Scientist: The target is a PqqA binding protein from Pseudomonadota: MGEPRRVAFDHSVPLSIAKYFRFQWEPAQNCHVLLYPEGMVKLPGSAGEIMKRVDGTKSLDSIVEALQSAFPEAPDLRADVVDFLEVAHGNGWIRPANAQ

The starting design is an 85-residue minibinder: QSFVTPASHLRKAIKKNKELQNEKNKDAYAKVLMILFSASEDEQVPELEKLIKETKDKDEKKVLKLILKLLKKVLKKMKKEKKNQ

Folding the sequences together gives this model.
């Protein structure tokens, strides 16, 4: 596993969680998590809310629209979504539909 | 409950700091974003301090220390804003 990085992708293509990970709510941590064979990534707060909408059907653009409806008072929401999803892409947590 | 994150405030603070506008700092910033999205609010400063301690590259360590100062200011400001609500 390399250093954390962010990697851009086409914001209009559908996103899915990479099959290596299992996304779920973890009561012991009181947050969502990504489970994988060697461990766990915590996704508290907004990270969990963004990842909940990565379902194989929504693009980054669509996720922003859904989150704006759910959190109408959130400041700078799109930039937060871009920051998170590009980090997630760089770490291999998500897979854009046209990725090789 | 609310979609409030230190990342949005930190992004604005970094834009105002010319020393942090260098493209070579993007990897350091990605490490900080990882902490902001994967640690609870009360663990974000300790996690960044740990990252700084573990960082061997002097230039990267210097950048991370600047970001730590900004993050502390951001978190303090956010606590004040919550109190006023």
């Amino acid at each position: 596993m390399g250093e954390p990085r962010r990697v851009a992708f086409d914001h209009s293509v559908p996103l899915s969680i990479a099959k290596y990970f299992r996304f779920q709510w973890e009561p012991a941590q009181n947050c969502h998590v990504l489970l994988y064979p060697e461990g766990m990534v915590k996704l508290p707060g907004s990270a969990g809310e963004i990842m909940k909408r990565v379902d194989g059907t929504k693009s980054l653009d669509s996720i922003v629209e859904a989150l704006q409806s759910a959190f109408p008072e959130a400041p700078d929401l799109r930039a937060d979504v871009v920051d998170f999803l590009e980090v997630a892409h760089g770490n291999g947590w998500i897979r854009p539909a046209n990725a090789q | 409950q609310s979609f409030v994150t230190p990342a949005s405030h930190l992004r604005k603070a970094i834009k105002k700091n010319k020393e942090l506008q260098n493209e070579k700092n993007k990897d350091a910033y990605a490490k900080v974003l990882m902490i902001l999205f994967s640690a609870s609010e009360d663990e974000q400063v300790p996690e960044l301090e740990k990252l700084i301690k573990e960082t061997k590259d002097k230039d990267e360590k210097k950048v991370l220390k600047l970001i730590l100062k900004l993050l502390k200011k951001v978190l303090k400001k956010m606590k004040k804003e919550k109190k006023n609500q």

Where do they meet?

Colleague: The binder's opening loop lies against a largely hydrophobic target patch around I50, L67, F71 and L77. Helix 1 faces the target's acidic D76, D80 and D83, while helix 2 runs past target F84, V87 and W93. All structures and effects on binding here are computed rather than measured.

Scientist: What does the binder swap K83A do?

Colleague: Binder K83, in helix 4, has no lasting contact with the target. The modelled interface is essentially unchanged. Alanine makes no steady contact either, and the starting design remains the baseline.

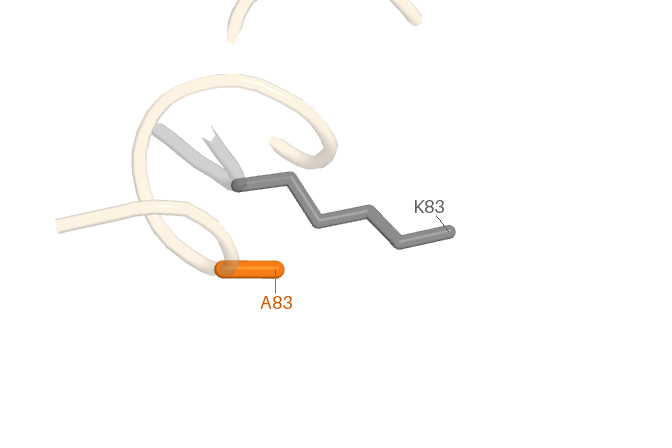
Binder swap K83A, with the old side chain gray and the new one orange; target residues, blue in other close-ups, are too distant to appear. Throughout, dashed lines are the polar contacts of just the one model drawn; the text counts only contacts that most of the models share.

Scientist: And R11T, L33S, F37W and S40N together?

Colleague: In helix 1, R11 forms salt bridges with target D76, D80 and D83. In helix 2, L33 meets target R6, D83 and V87, and F37 meets target A47, D83 and F84. Loop residue S40 grazes target P44.

The variant is predicted to destabilize the complex. S33 and W37 both hydrogen-bond to target D83, W37 reaches target I50, and N40 stays peripheral, but T11 loses the salt bridges. That loss may outweigh the gains, though no swap is isolated.

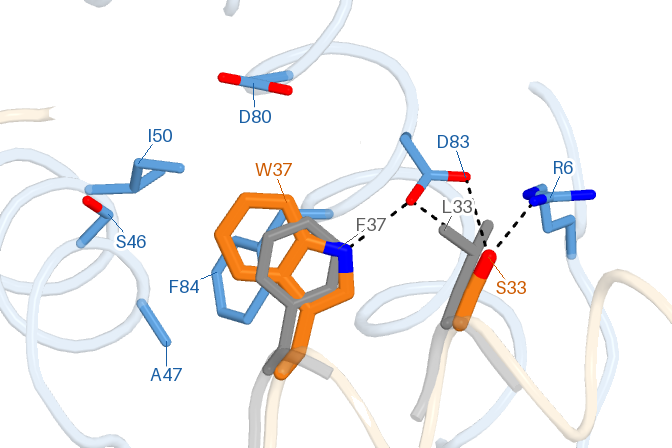
Binder swaps F37W and L33S among target R6, I50, D83 and F84.

Scientist: What about N84K?

Colleague: Binder N84, in helix 4, does not engage the target. Predicted stability stays about level. Lysine finds no partner either, so the baseline stands.

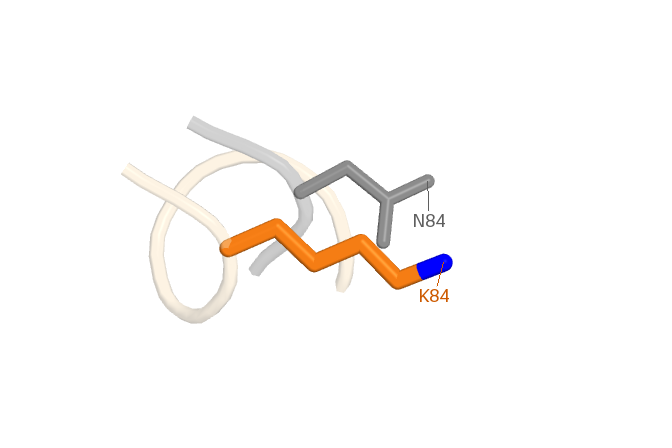
Binder swap N84K, with no target residue near enough to draw.

Scientist: Suppose the swaps are F3S, S8E, L33H and F37E.

Colleague: F3, in the opening loop, nestles among target S46, I50, L67, F71, A74 and L77. S8, in helix 1, has a backbone hydrogen bond with target D80, while L33 and F37 lie against target D83. The modelled interface deteriorates sharply, and no reliable binding arrangement emerges. Removing hydrophobic side chains while adding negative charges near an acidic surface is a plausible cause.

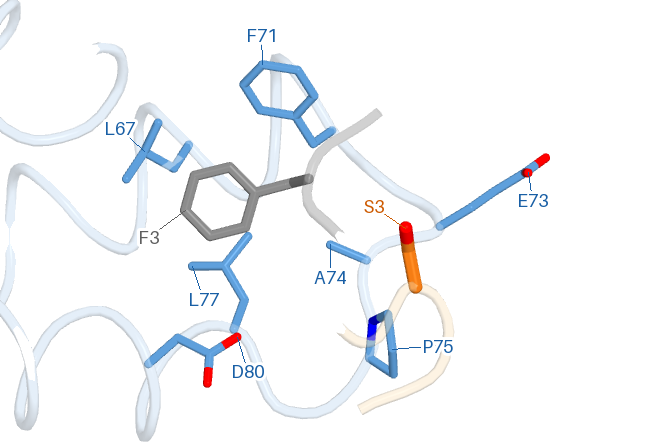
Binder swap F3S, overlaid on the baseline pose, near target L67, F71 and L77.

Scientist: And F3E with the same S8E, L33H and F37E?

Colleague: The same contacts are at stake, including those of F3 with target F71 and L77. This variant is predicted to destabilize the complex greatly, again leaving the binder's placement uncertain. Glutamate, like serine, presumably makes a poor substitute for a nonpolar ring, although the shared swaps could be responsible.

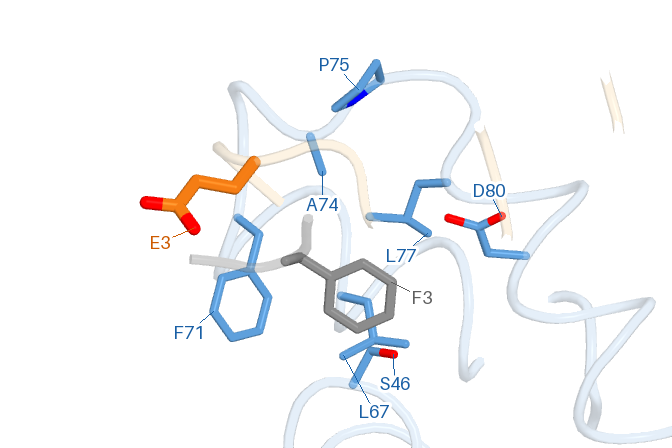
Binder swap F3E, overlaid on the baseline pose, beside target F71, L77 and D80.

Scientist: What does F37R do alone?

Colleague: The binder's ring rests against target A47, D83 and F84. With arginine, the modelled interface deteriorates severely, and the binder cannot be placed with confidence. Nearby acids might seem to invite a positive charge, but this spot apparently prefers the shape and nonpolar face of phenylalanine.

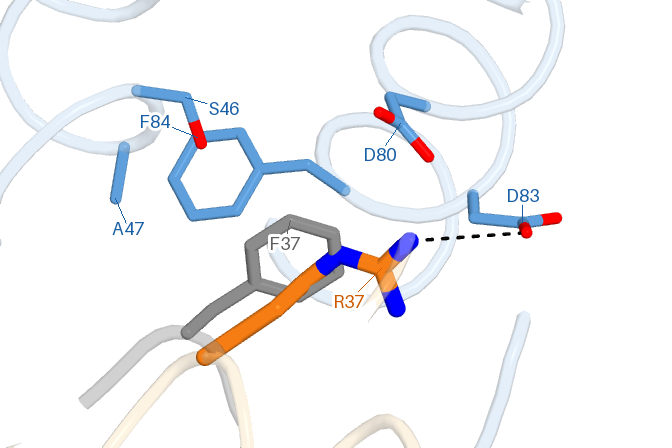
Binder swap F37R with target A47, D80, D83 and F84.

Scientist: How does S8M fare?

Colleague: S8 has that backbone hydrogen bond with target D80. The swap is predicted to destabilize the complex. Methionine leans against target L77 and D80, but the bond disappears, suggesting that added bulk does not repay the lost polar interaction.

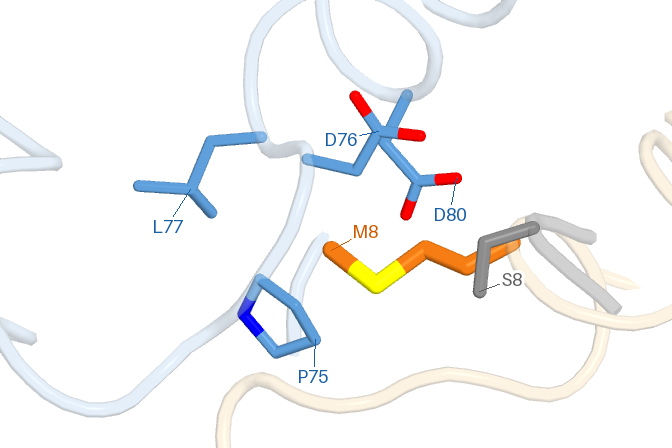
Binder swap S8M near target L77 and D80.

Scientist: What happens with A30F?

Colleague: A30, in helix 2, touches target R5. The modelled interface deteriorates. Phenylalanine reaches target R6, E86 and V87 instead, while binder K31 loses its packing against target E3 and P4. The ring may displace the target's N-terminal stretch.

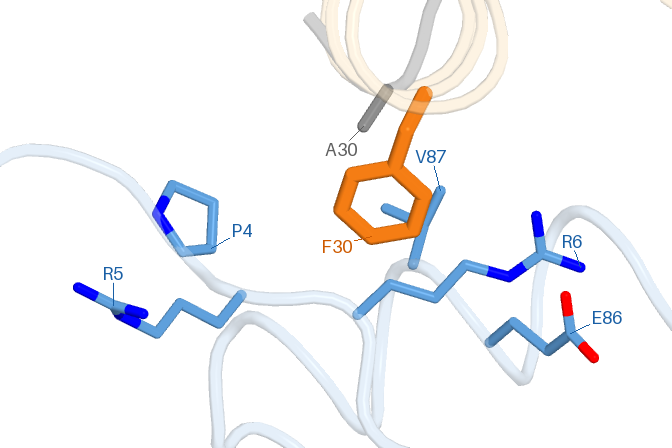
Binder swap A30F among target R5, R6, E86 and V87.

Scientist: And F3M paired with A30L?

Colleague: F3 occupies the target's hydrophobic patch, and A30 adjoins target R5. The pair is predicted to destabilize the complex substantially. M3 gains target E49 but loses I50 and A74, while L30 spans target P4, R5 and R6. The salt bridge from binder R11 to target D76 also goes. A poorer fit at either position could contribute.

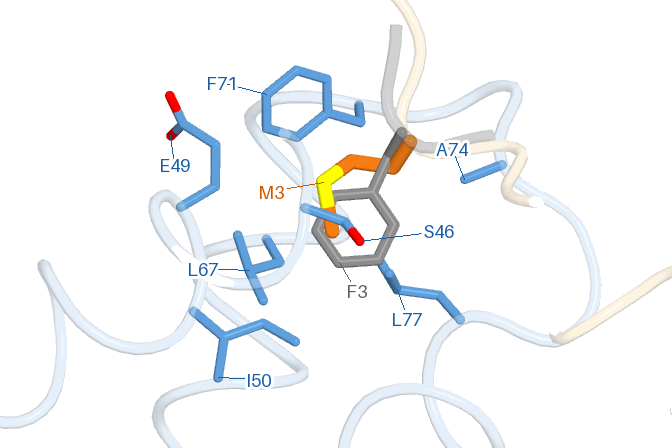
Binder swap F3M with target I50, L67, F71 and A74.

Scientist: What about S38T?

Colleague: S38, in helix 2, only skims target V41, K42, P44 and W93. The modelled interface improves. Threonine settles against target V41 and W93, probably because its extra methyl group fills a small gap. This variant becomes the baseline.

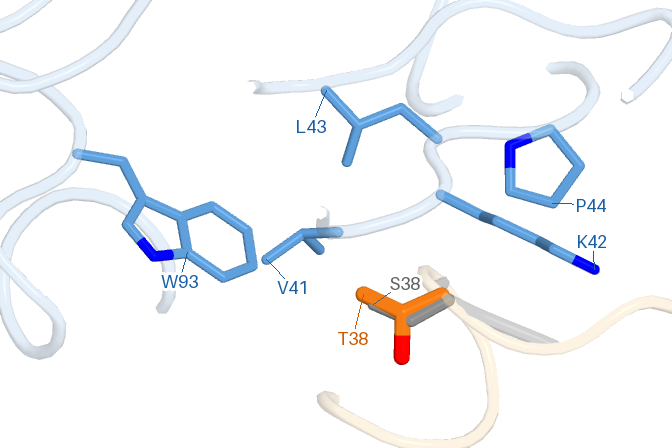
Binder swap S38T beside target V41 and W93.

Scientist: How do Q1N, S2P, V4N and M34L do on that background?

Colleague: In the binder's loop, Q1 brushes target F71, S2 has no regular partner, and V4 touches target P75. M34, in helix 2, meets target P4, V87, N91 and W93.

The combination is predicted to stabilize the complex and is carried forward. N1 meets target A74, P2 lies against target G45, S46, E49 and F71, N4 disengages, and L34 keeps target V87 and W93. Binder T5 and S8 lose hydrogen bonds to target D80, and binder K31 loses its salt bridge to target E3. Proline may compensate by stiffening the loop and adding contact, but the credit belongs to the group.

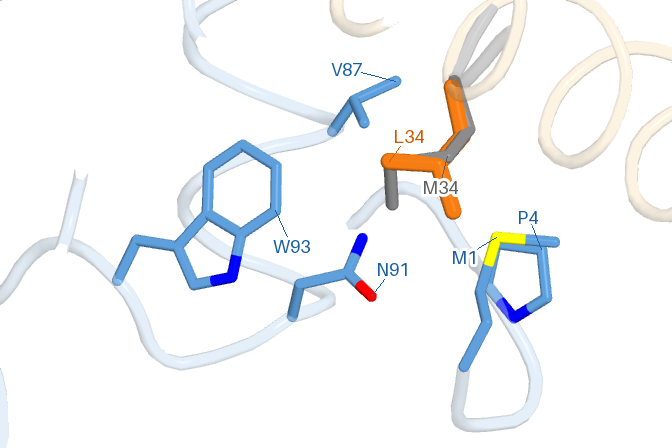
Binder swap M34L near target P4, V87, N91 and W93.

Scientist: What does F3Y do?

Colleague: F3 still sits among target I50, L67, F71 and L77. The modelled interface deteriorates. Tyrosine keeps those neighbours but loses target E49, and binder P2 loses target G45. Other contacts appear, including a hydrogen bond from binder T5 to target D80, so contacts alone give no clear explanation. Perhaps the hydroxyl is costly to bury.

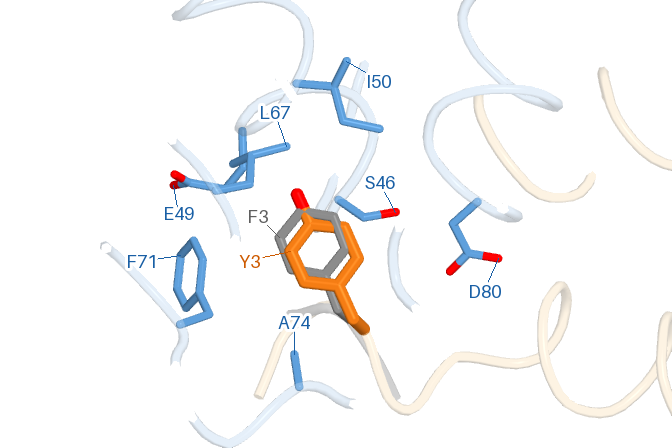
Binder swap F3Y among target E49, I50, L67 and F71.

Scientist: And F3R, L34K, F37I and T38N together?

Colleague: F3 fills the hydrophobic patch, while L34, F37 and T38 cover target V41, D83, F84, V87 and W93. The variant is predicted to destabilize the complex severely, leaving no dependable arrangement. Disrupting both nonpolar contact areas at once is the likely cause.

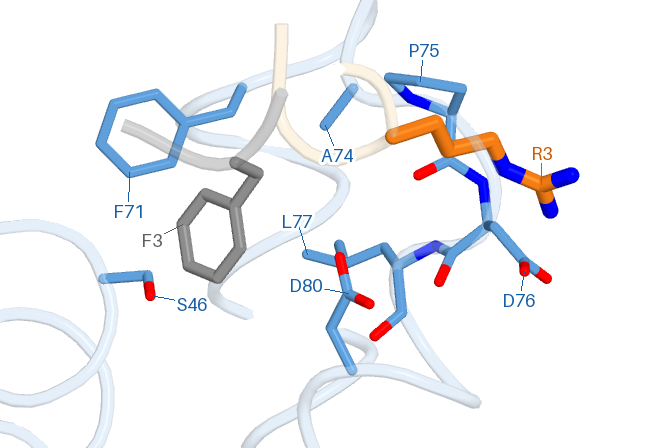
Binder swap F3R, overlaid on the baseline pose, near target F71, L77 and D80.

Scientist: What if K83A and N84K are combined?

Colleague: Neither of these binder residues in helix 4 engages the target. The modelled interface holds about steady. Their replacements also lack partners, and although binder N1 picks up target E73, the baseline stays.

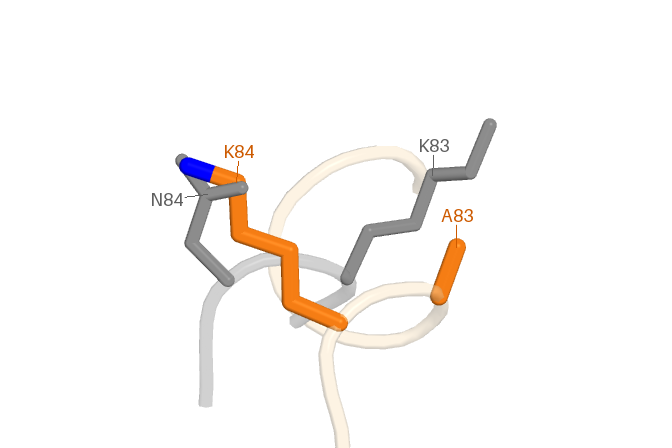
Binder swaps K83A and N84K, with no target residue within drawing range.

Scientist: How about P2Q, T5S, T38F and A39I?

Colleague: P2 meets target G45, S46, E49 and F71, and T38 meets target V41 and W93. Loop residues T5 and A39 lightly touch target D80 and P44, respectively. The modelled interface deteriorates markedly. Q2 loses target E49, binder N1 loses target A74, and S5 and I39 offer little contact. F38 additionally reaches target L43 and F84. A looser loop or crowding by that ring might be responsible.

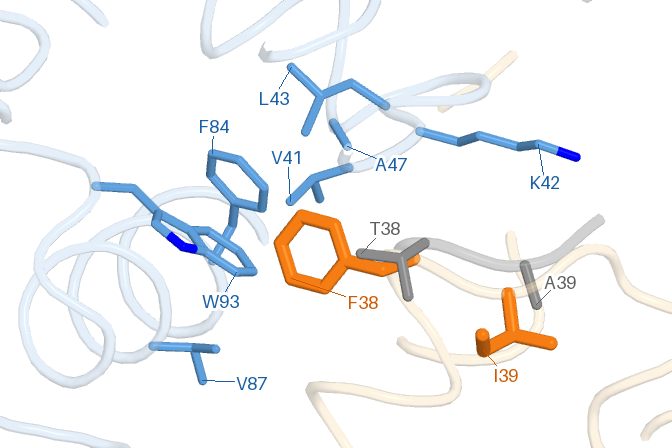
Binder swaps T38F and A39I with target V41, L43, F84 and W93.

Scientist: What does L34K do by itself?

Colleague: L34 lies against target V87 and W93. Predicted stability hardly changes. Lysine touches target P4, N91 and W93 and hydrogen-bonds to N91. Its long carbon chain probably stands in for leucine while its tip finds a polar partner. The baseline keeps leucine.

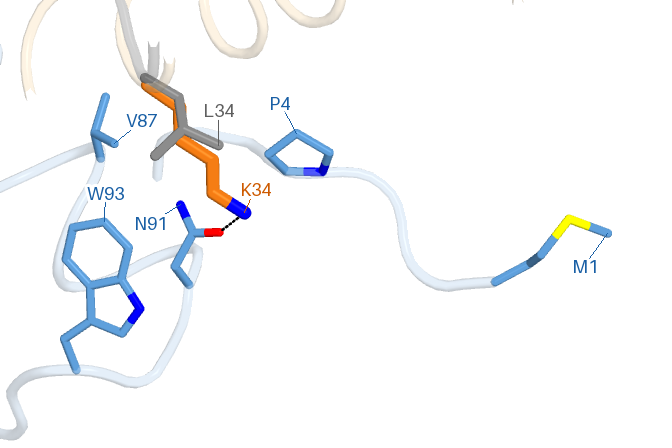
Binder swap L34K beside target P4, N91 and W93.

Scientist: And F3K with Y29W?

Colleague: F3 occupies the patch around target F71, whereas Y29, in helix 2, just grazes target R6 and D83. The pair is predicted to destabilize the complex greatly. K3 forms a salt bridge with target E73 but abandons most of the patch, and binder R11 loses its bridge to target D76. W29 remains marginal, so losing phenylalanine seems the likelier cause, though it is not isolated.

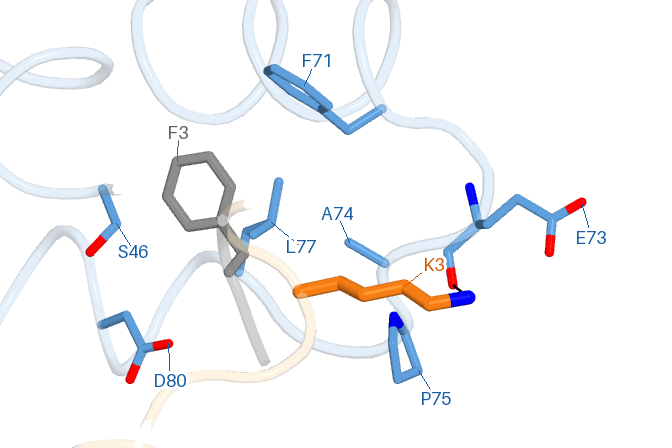
Binder swap F3K near target F71, E73 and A74.

Scientist: What happens with V63A and K82R?

Colleague: Both binder positions lie in helix 4, without persistent target contacts. The modelled interface improves, making this the baseline. Neither new side chain engages the target. Elsewhere, binder S8 hydrogen-bonds to target D80, N4 gains target P75, and N1 loses target A74. An indirect adjustment is possible, but the contacts do not explain how these swaps help.

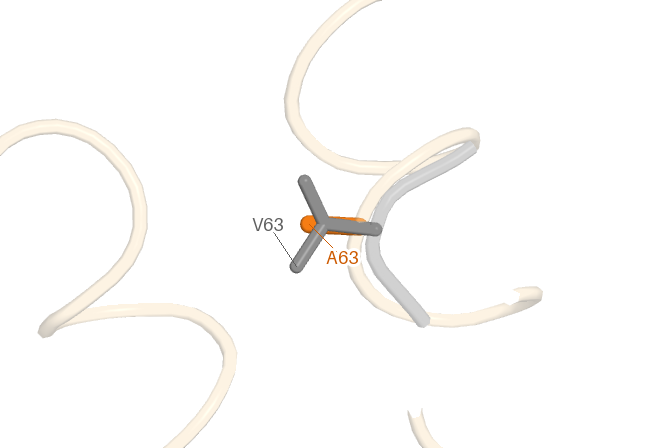
Binder swap V63A, with no target residue close enough to show.

Scientist: And F3V with L33F?

Colleague: F3 spans the hydrophobic patch, and L33 touches target D83 and V87. The modelled interface deteriorates steeply. V3 keeps target F71, A74 and L77 but loses S46, I50 and L67. F33 merely brushes target D83, and binder S8 loses its bond to target D80. Valine may be too short, and the new ring poorly shaped for its site.

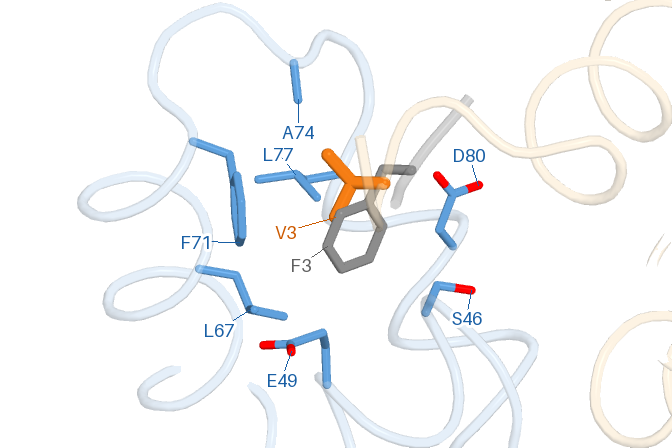
Binder swap F3V among target L67, F71, A74 and L77.

Scientist: Which design comes out best overall?

Colleague: The one carrying Q1N, S2P, V4N, M34L, S38T, V63A and K82R. Its interface is confidently modelled and predicted to be far better than the starting one. Its sequence is: NPFNTPASHLRKAIKKNKELQNEKNKDAYAKVLLILFTASEDEQVPELEKLIKETKDKDEKKALKLILKLLKKVLKKMKKERKNQ

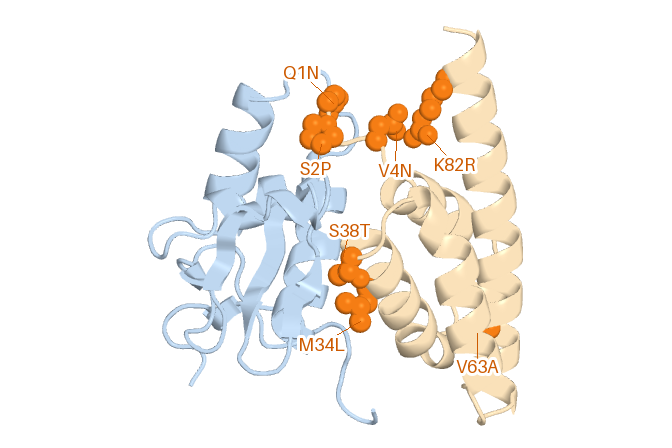
The whole final complex, with the target pale blue, the binder pale orange, and side chains that differ from the start as orange spheres.

Scientist: So what does this target want from a binder?

Colleague: The predictions favor phenylalanine at binder position 3, against target I50, L67, F71 and L77, and at position 37, against target D83 and F84. They also favor designs that keep binder R11 by the target's acidic cluster, S8 beside target D80, a small A30, and L33 against target V87. Binder T38 suits target V41 and W93, and P2 belongs to a favorable group of swaps. Position 34 accepts leucine or lysine.

They disfavor even an added hydroxyl at binder position 3, arginine at 37, and bulky replacements at 8 or 30. Combinations that shrink or charge position 3, or put a ring at 38, also fare poorly. Overall, the predictions favor preserving the aromatic anchors and salt bridges while filling small gaps with modest additions.